# Reshaping a Nanobody Surface to Fit a Helical Toxin Face

## The chemical problem

The target is a toxin from Pseudomonadota, and the sequence may be only one domain of it. The face considered here is mostly helical, and it asks for two kinds of chemistry at once. Leu11, Leu14, Trp18, Leu34 and Phe41 offer nonpolar surface, joined by Phe4 and Leu6 from neighboring strands. Among them stand the acids Glu15, Glu31, Glu35 and Glu42, with Arg32 and Asn38 close by. A binder must bury greasy side chains without stranding charges or crowding polar groups.

Target sequence: MGEFHLTPAALHDLENIWHYTAQQWGVAQAERYLEALNASFEDLAHAPLLAPACDDIRPGYRRHVVERHAVYYRVEVVTVIVVRVLHERMDTPRHL

The binder is a nanobody, a single antibody domain that makes contact mainly through three loops, CDR1, CDR2 and CDR3. Its residues are numbered sequentially along the chain shown.

Starting binder sequence: EVQLVESGGGLVQAGGSLRLSCVASGITIGNHSMAWYRQPPGNERDWVATIIRQFTFYADSVKGRFTVSRDNAKNTLYLQMNSLEPEDTATYYCWDDRNDIWGQGTLVTVSS

In the starting model, binder residues Phe55 and Phe57 in CDR2 covered much of the nonpolar surface, while Arg53 paired with target Glu42. Binder Asp97, in CDR3, lay near target Glu31, a like charge. Every structure and every binding effect described here was computed; none was measured.

Each mutant below was built on the running best and compared with it.

## Serine in place of Asn31

Asn31 sat in CDR1 and had no steady contact with the target. Serine, a smaller polar residue, replaced it.

The mutant was predicted to bind better and became the running best. Ser31 made no steady contact either. Elsewhere, binder Ser33 gained a hydrogen bond to target Glu35, and binder Ile52 reached Trp18. These may account for the gain, but the contacts don't show how residue 31 would have caused them.

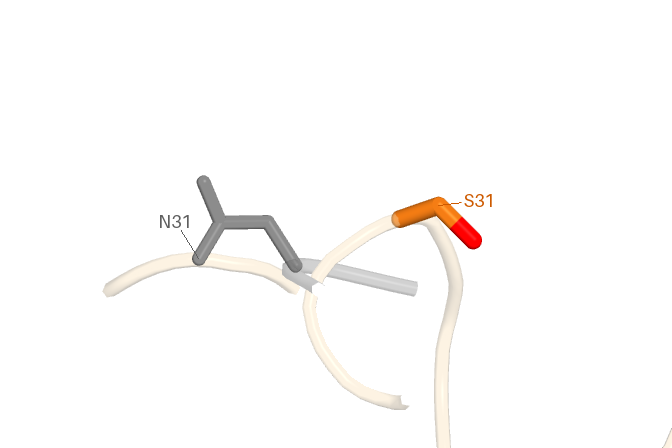
Serine in place of Asn31, with the old side chain in gray and the new one in orange; no target residue, which would be blue, lies close enough to be drawn. Each close-up shows one of several predicted models, with close polar atoms joined by dashes; only those that persist from model to model count as bonds in the text.

## Methionine in place of Phe57, asparagine in place of Asp97

Phe57, in CDR2, lay against target Glu15, Trp18 and Leu34. Asp97, in CDR3, touched Glu31 despite the like charge and formed a salt bridge with Arg32. This mutant changed both.

It came out behind in the prediction, so the running best stood. Met57 kept Trp18 and met His19, but lost Glu15 and Leu34. Asn97 bonded to the backbone of Glu31 and gave up the salt bridge. The whole pose shifted, and the loss can't be assigned to either mutation.

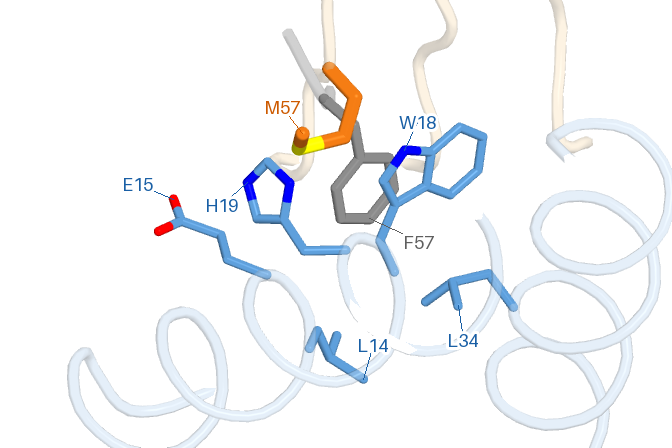
Methionine in place of Phe57, near target Leu14, Glu15, Trp18, His19 and Leu34.

## Phenylalanine in place of Ser33

Ser33, in CDR1, hydrogen-bonded to target Glu31 and Glu35 and rested against Glu31. Phenylalanine is far larger and has no hydroxyl group.

The result was a large predicted loss, and the mutation was not kept. The model found no trustworthy placement for the mutant, so there were no new contacts to read. A bulky, nonpolar ring probably suited this acidic spot poorly.

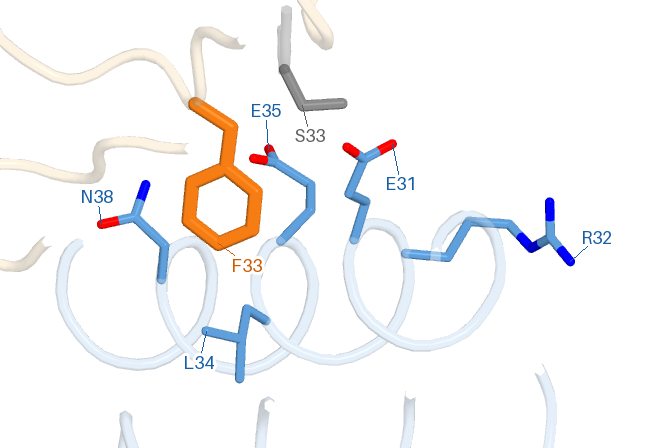
Phenylalanine in place of Ser33, near target Glu31, Arg32, Leu34, Glu35 and Asn38.

## Tyrosine in place of Arg53, tryptophan in place of Phe57

In the running best, Arg53 of CDR2 touched target Asn38, and Phe57 covered Glu15, Trp18 and Leu34. Both became larger aromatic residues or, at position 53, exchanged charge for a ring.

The double mutant was predicted to bind far worse and was set aside. No reliable pose emerged, so the contacts explain nothing, and the two mutations can't be separated.

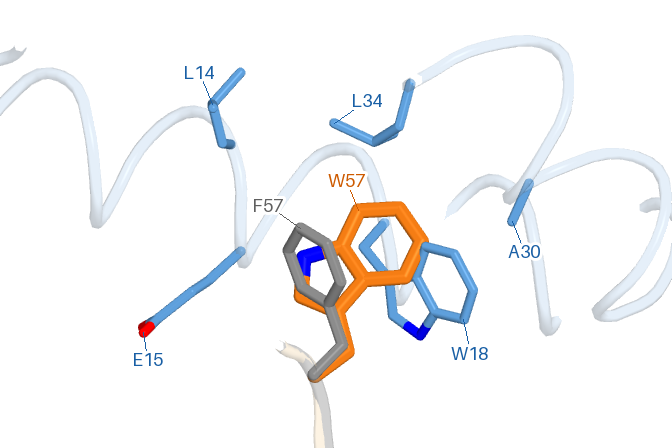
Tryptophan in place of Phe57, laid onto the earlier design's pose, near target Leu14, Glu15, Trp18, Ala30 and Leu34.

## Proline in place of Ala35, isoleucine in place of Phe57

Ala35, at the end of CDR1, only grazed target Glu31. Phe57 held its place against Glu15, Trp18 and Leu34.

Together the mutations brought a predicted loss, and the running best was unchanged. Pro35 made fuller contact with Glu31, while Ile57 touched Leu14, Glu15 and Leu34 but no longer Trp18. Losing the aromatic ring beside Trp18 may have contributed, though proline's share is unknown.

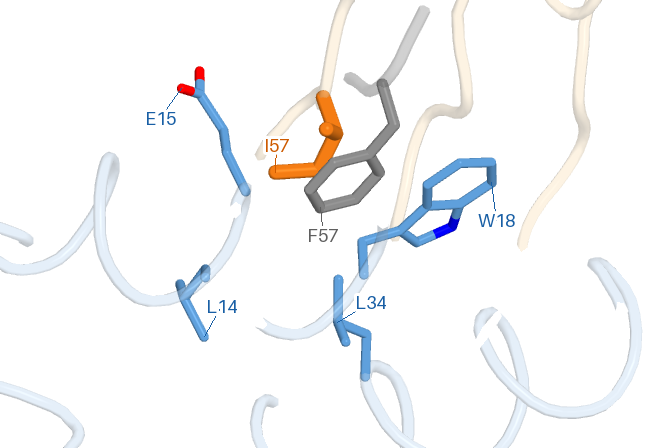
Isoleucine in place of Phe57, near target Leu14, Glu15, Trp18 and Leu34.

## Histidine in place of Phe55

Phe55, in CDR2, nestled among target Leu6, Leu11, Leu14, Asn38 and Phe41. Histidine keeps a ring but is much more polar.

The mutant fell far behind in the prediction and was dropped. It had no dependable pose. The likely reason is polarity: histidine is a poor match for such a nonpolar setting.

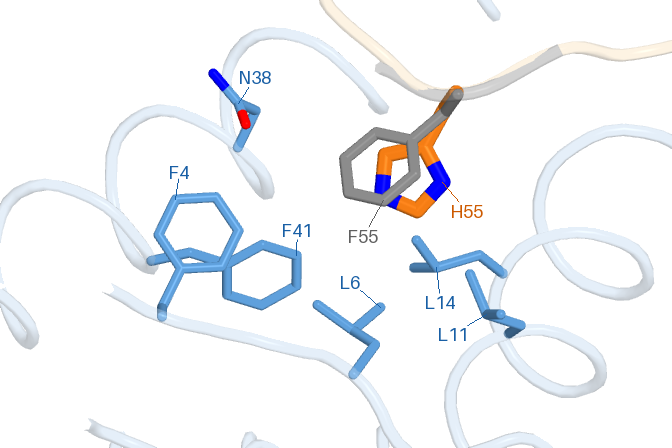
Histidine in place of Phe55, laid onto the earlier design's pose, near target Phe4, Leu6, Leu11, Leu14, Asn38 and Phe41.

## Tyrosine in place of Phe55, glutamate in place of Asp97

Phe55 filled the same nonpolar pocket as before, and Asp97 still paired with target Arg32 while lying near Glu31. Tyrosine added a hydroxyl at 55; glutamate kept the charge at 97 on a longer side chain.

This pair, too, was predicted to bind worse, and the running best remained. Tyr55 gained a hydrogen bond to Asn38 and touched Leu34, but lost Leu6 and Phe41. Glu97 stayed near Glu31 without the salt bridge to Arg32. That unbalanced like charge may have hurt, but the mutations were not tested apart.

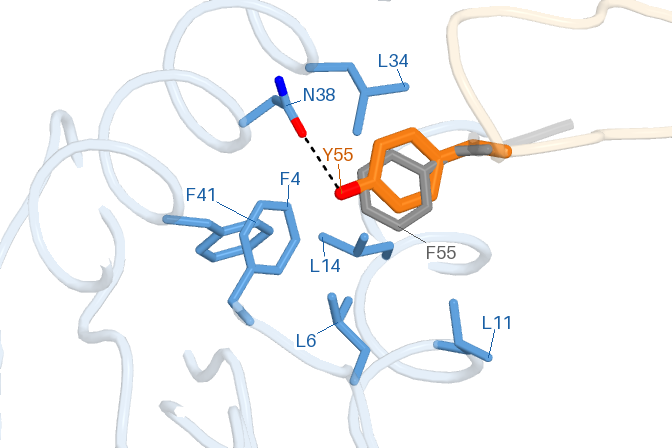
Tyrosine in place of Phe55, near target Phe4, Leu6, Leu11, Leu14, Leu34, Asn38 and Phe41.

## Methionine in place of Phe57

Here methionine was tested at 57 alone, replacing the ring that touched target Glu15, Trp18 and Leu34.

The predicted loss was large, and phenylalanine stayed. Met57 kept only Trp18, and binder Phe55 lost Phe41, although binder Arg98 gained a salt bridge with Glu35. The flexible, nonaromatic chain probably covered this surface less well.

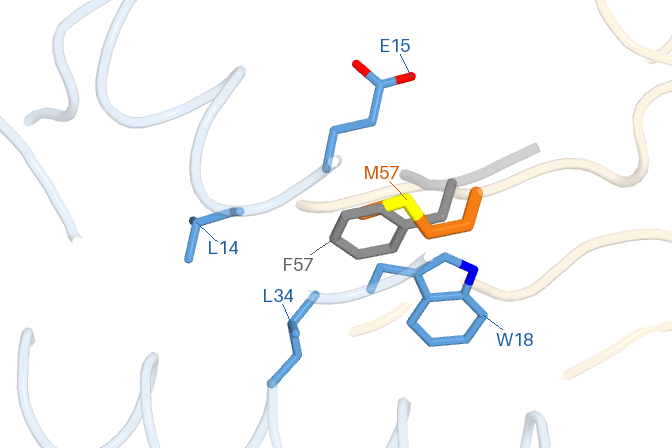
Methionine in place of Phe57, near target Leu14, Glu15, Trp18 and Leu34.

## Valine in place of Ile52

Ile52, in CDR2, touched target Trp18, Glu31, Leu34 and Glu35. Valine is also nonpolar but slightly smaller.

The mutant came out ahead in the prediction and was carried forward. Val52 kept Glu31, Leu34 and Glu35 and gave up Trp18. A lost contact doesn't explain a gain, so the cause remains open.

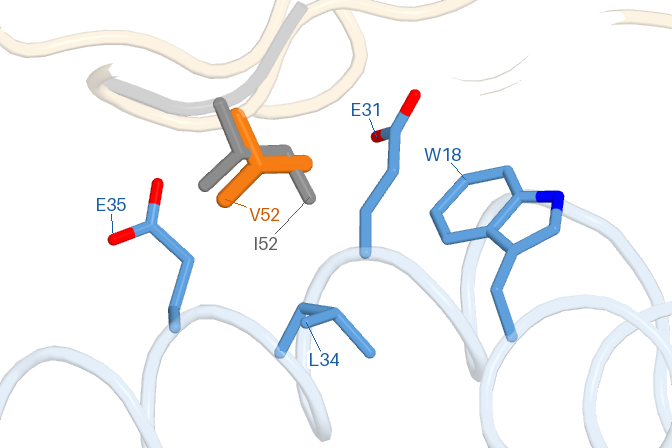
Valine in place of Ile52, near target Trp18, Glu31, Leu34 and Glu35.

## Leucine in place of Ser33, glutamate in place of Gln54

Ser33 touched target Glu31 and hydrogen-bonded to Glu35. Gln54, in CDR2, lay against Phe4. This mutant put a nonpolar chain at 33 and a negative charge at 54.

It was predicted to bind far worse and was rejected. Leu33 still touched Glu31 but lost the hydrogen bond, and Glu54 had no steady contact. The pose shifted, moving binder Val52 from Glu31, Leu34 and Glu35 to Asn38. The pair alone couldn't show which mutation mattered.

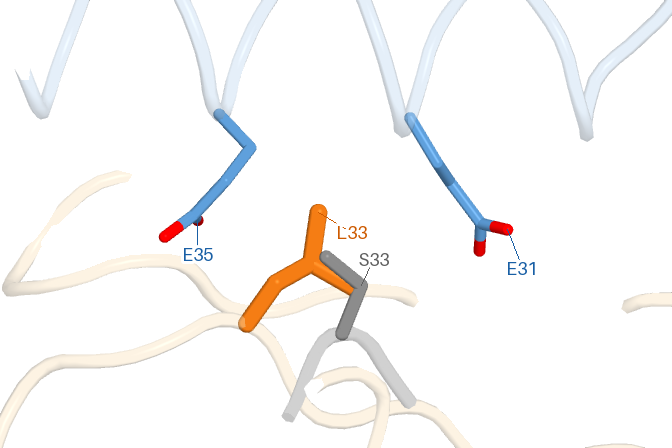
Leucine in place of Ser33, near target Glu31 and Glu35.

## Leucine in place of Ser33

The same leucine was then tried without the change at 54, again replacing a serine that touched Glu31 and bonded to Glu35.

A large predicted loss followed, and Ser33 was retained. Leucine by itself was therefore enough to do serious harm. Leu33 touched both acids but could hydrogen-bond to neither through its side chain, a plausible cause. The pose shifted again, and binder Phe55 lost Asn38.

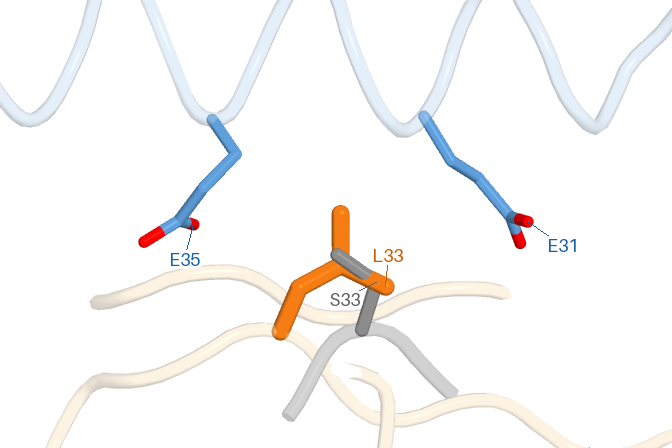
Leucine in place of Ser33 as a single mutation, near target Glu31 and Glu35.

## Leucine in place of Phe55

Phe55 still sat among target Leu6, Leu11, Leu14, Asn38 and Phe41. Leucine is nonpolar too, but smaller and without a ring.

The mutant was predicted to bind far worse, leaving the running best in place. Leu55 kept Leu11 and Leu14 and met Glu15, but left Leu6, Asn38 and Phe41 uncovered by this residue. Its smaller size probably explains part of the loss; the pose also shifted.

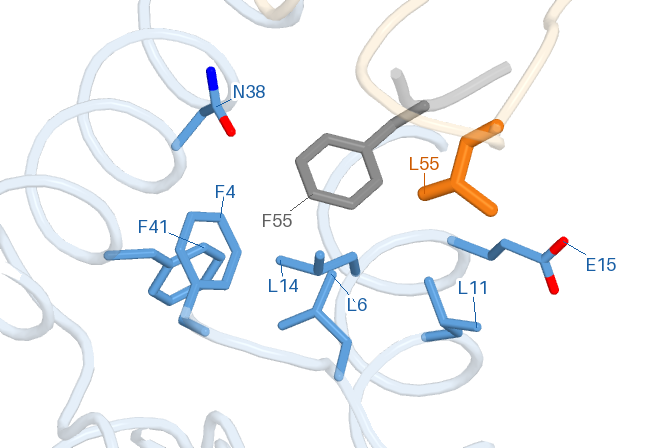
Leucine in place of Phe55, near target Phe4, Leu6, Leu11, Leu14, Glu15, Asn38 and Phe41.

## Leucine in place of Arg53

Arg53 now formed a salt bridge with target Glu35 and touched Asn38. Leucine removed the positive charge.

The prediction put this mutant behind, and arginine stayed. Leu53 touched the same two residues without the salt bridge, while binder Phe55 lost Leu6. Giving up a charge pair for no new nonpolar partner at 53 was probably a poor trade.

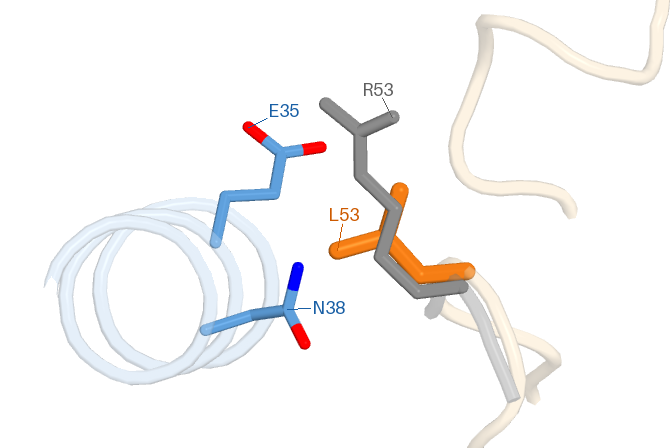
Leucine in place of Arg53, near target Glu35 and Asn38.

## Asparagine in place of His32

His32, in CDR1, came only marginally near target Glu35. Asparagine is smaller and also polar.

Predicted binding was about the same, and the mutation was not carried forward. Asn32 made no steady contact, as might be expected of a position at the edge of the interface. Binder Arg53 gained a salt bridge with Glu42, with no evident benefit.

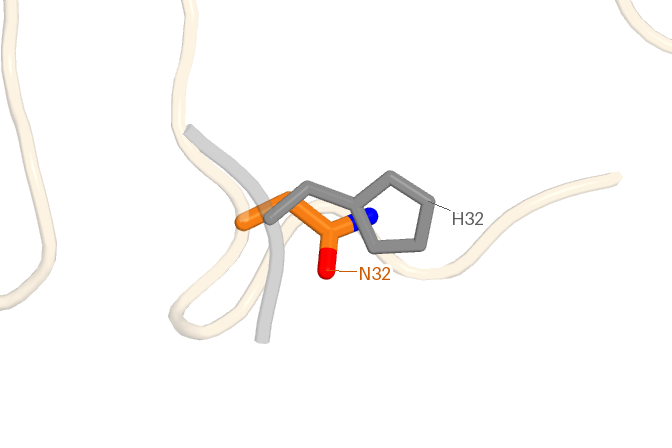
Asparagine in place of His32, with no target residue close enough to be drawn.

## Leucine in place of Arg53, leucine in place of Phe55

Both CDR2 mutations were now combined. Arg53 paired with target Glu35 and touched Asn38; Phe55 covered Leu6, Leu11, Leu14, Asn38 and Phe41.

The double mutant was predicted to bind better and became the running best, though each leucine alone had been predicted to weaken binding. Leu53 now met Phe4, Leu6, Asn38 and Phe41, while Leu55 met Leu11, Leu14 and Glu15. In the shifted pose, two leucines apparently shared the nonpolar surface that one phenylalanine had covered.

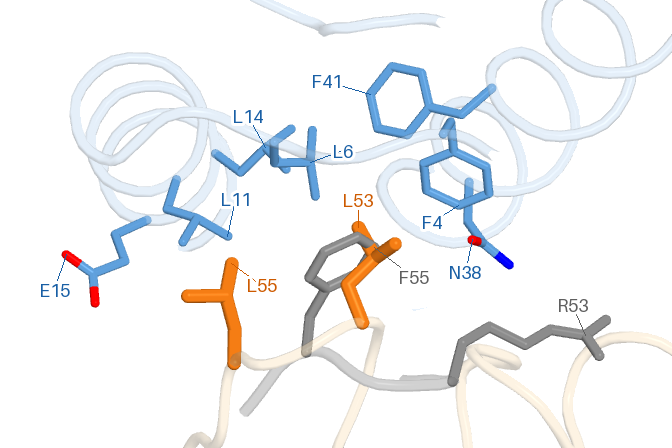
Leucines in place of Arg53 and Phe55, near target Phe4, Leu6, Leu11, Leu14, Glu15, Asn38 and Phe41.

## Isoleucine in place of Val52, methionine in place of Phe57

Val52 touched target Leu34, and Phe57 covered Glu15, Trp18, His19 and Leu34. The first mutation restored the original isoleucine; the second removed the ring.

This was a predicted loss, and neither mutation was kept. Ile52 held the same contact as valine, whereas Met57 kept only Trp18. The reduced cover at 57 is the likelier cause, but the pair doesn't prove it.

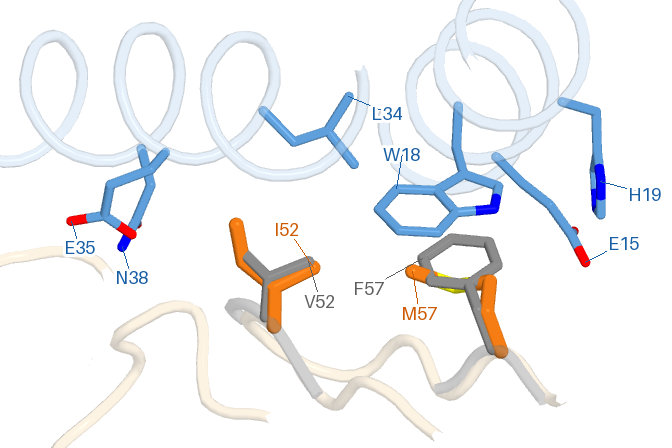
Isoleucine in place of Val52 and methionine in place of Phe57, near target Glu15, Trp18, His19, Leu34, Glu35 and Asn38.

## Asparagine in place of Ser31, alanine in place of Asp97

Ser31 now hydrogen-bonded to target Asn38 through both its backbone and its side chain. Asp97 bonded to the backbone of Arg32 and touched Arg32 and Glu35.

The prediction showed essentially no change, and the running best was retained. Asn31 kept only the backbone bond, and Ala97 touched only Glu35. Binder Ser33 gained a bond to the backbone of Glu31, which may have offset some of what was lost.

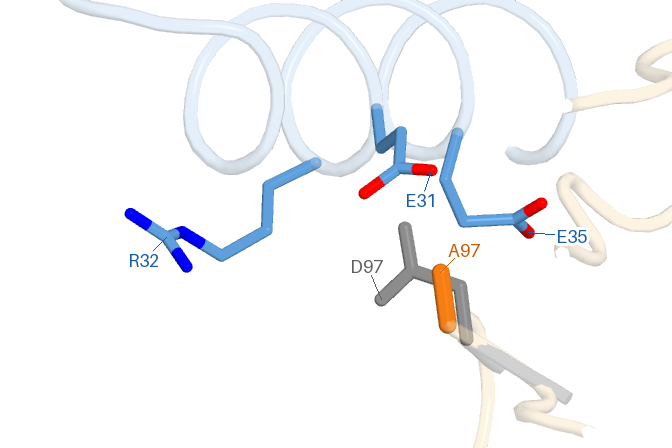
Alanine in place of Asp97, near target Glu31, Arg32 and Glu35.

## Proline in place of Leu55

Leu55 lay against target Leu11, Leu14 and Glu15. Proline is nonpolar as well, but its side chain is a compact ring.

The mutant was predicted to bind far worse and was discarded. Without a credible pose, the contacts can't say why.

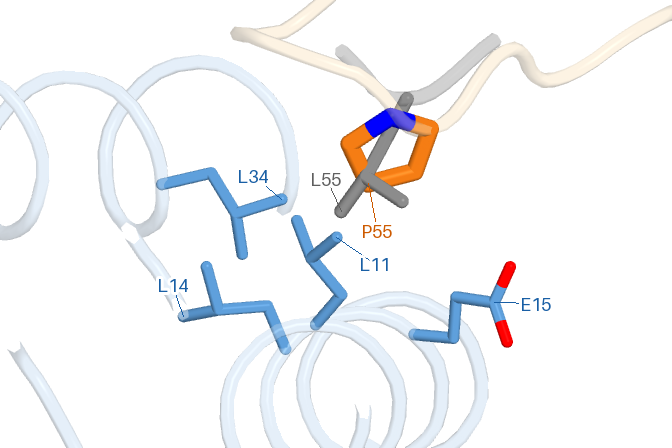
Proline in place of Leu55, laid onto the earlier design's pose, near target Leu11, Leu14, Glu15 and Leu34.

## Aspartate in place of Ser33

Ser33 touched target Glu35 and hydrogen-bonded to it through its backbone. Aspartate is only modestly larger but carries a negative charge.

A large predicted loss resulted, and serine stayed. Asp33 sat against both Glu31 and Glu35, where repulsion between like charges is the probable reason.

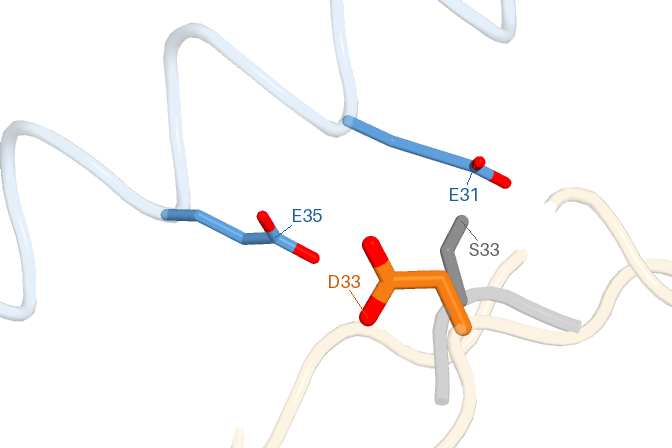
Aspartate in place of Ser33, with the old binder laid onto the new pose, near target Glu31 and Glu35.

## The best design

The overall best was the double-leucine mutant, which carried Ser31, Val52, Leu53 and Leu55. It was predicted to bind far better than the starting design.

Final binder sequence: EVQLVESGGGLVQAGGSLRLSCVASGITIGSHSMAWYRQPPGNERDWVATIVLQLTFYADSVKGRFTVSRDNAKNTLYLQMNSLEPEDTATYYCWDDRNDIWGQGTLVTVSS

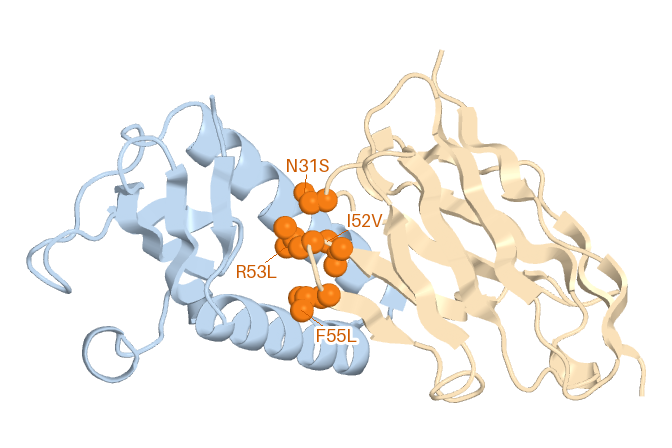
The whole final complex, with the target in pale blue, the binder in pale orange, and the side chains that differ from the start as orange spheres.

## What this target wants from a binder

The predictions favor a nonpolar CDR2 surface framed by small polar groups. Position 57 favors phenylalanine against target Glu15, Trp18, His19 and Leu34. Methionine alone was costly there; isoleucine and tryptophan failed only in company, so their own effects are unsettled.

Positions 53 and 55 should be chosen together. With Arg53 present, Phe55 was favored over leucine or histidine. With leucine at both, the pair covered Phe4, Leu6, Leu11, Leu14 and Phe41, and proline at 55 was then strongly disfavored. At 52, valine was favored over isoleucine, for reasons the contacts don't reveal.

Position 33 calls for a small, uncharged, polar residue. Serine was favored there over phenylalanine, leucine and aspartate, each by a wide margin, so bulk and negative charge near Glu31 and Glu35 are best avoided. Serine at 31 helped at first, but returning to asparagine alongside Ala97 changed little. Position 32 tolerated asparagine.

Position 97 was never changed alone, so the value of its aspartate remains unclear. Arg98, which pairs with Glu35 and Glu42 in the final model, and Trp47, Thr50 and Trp95, which also touch the target, were never varied. Their contacts suggest keeping them, but no mutant tested that.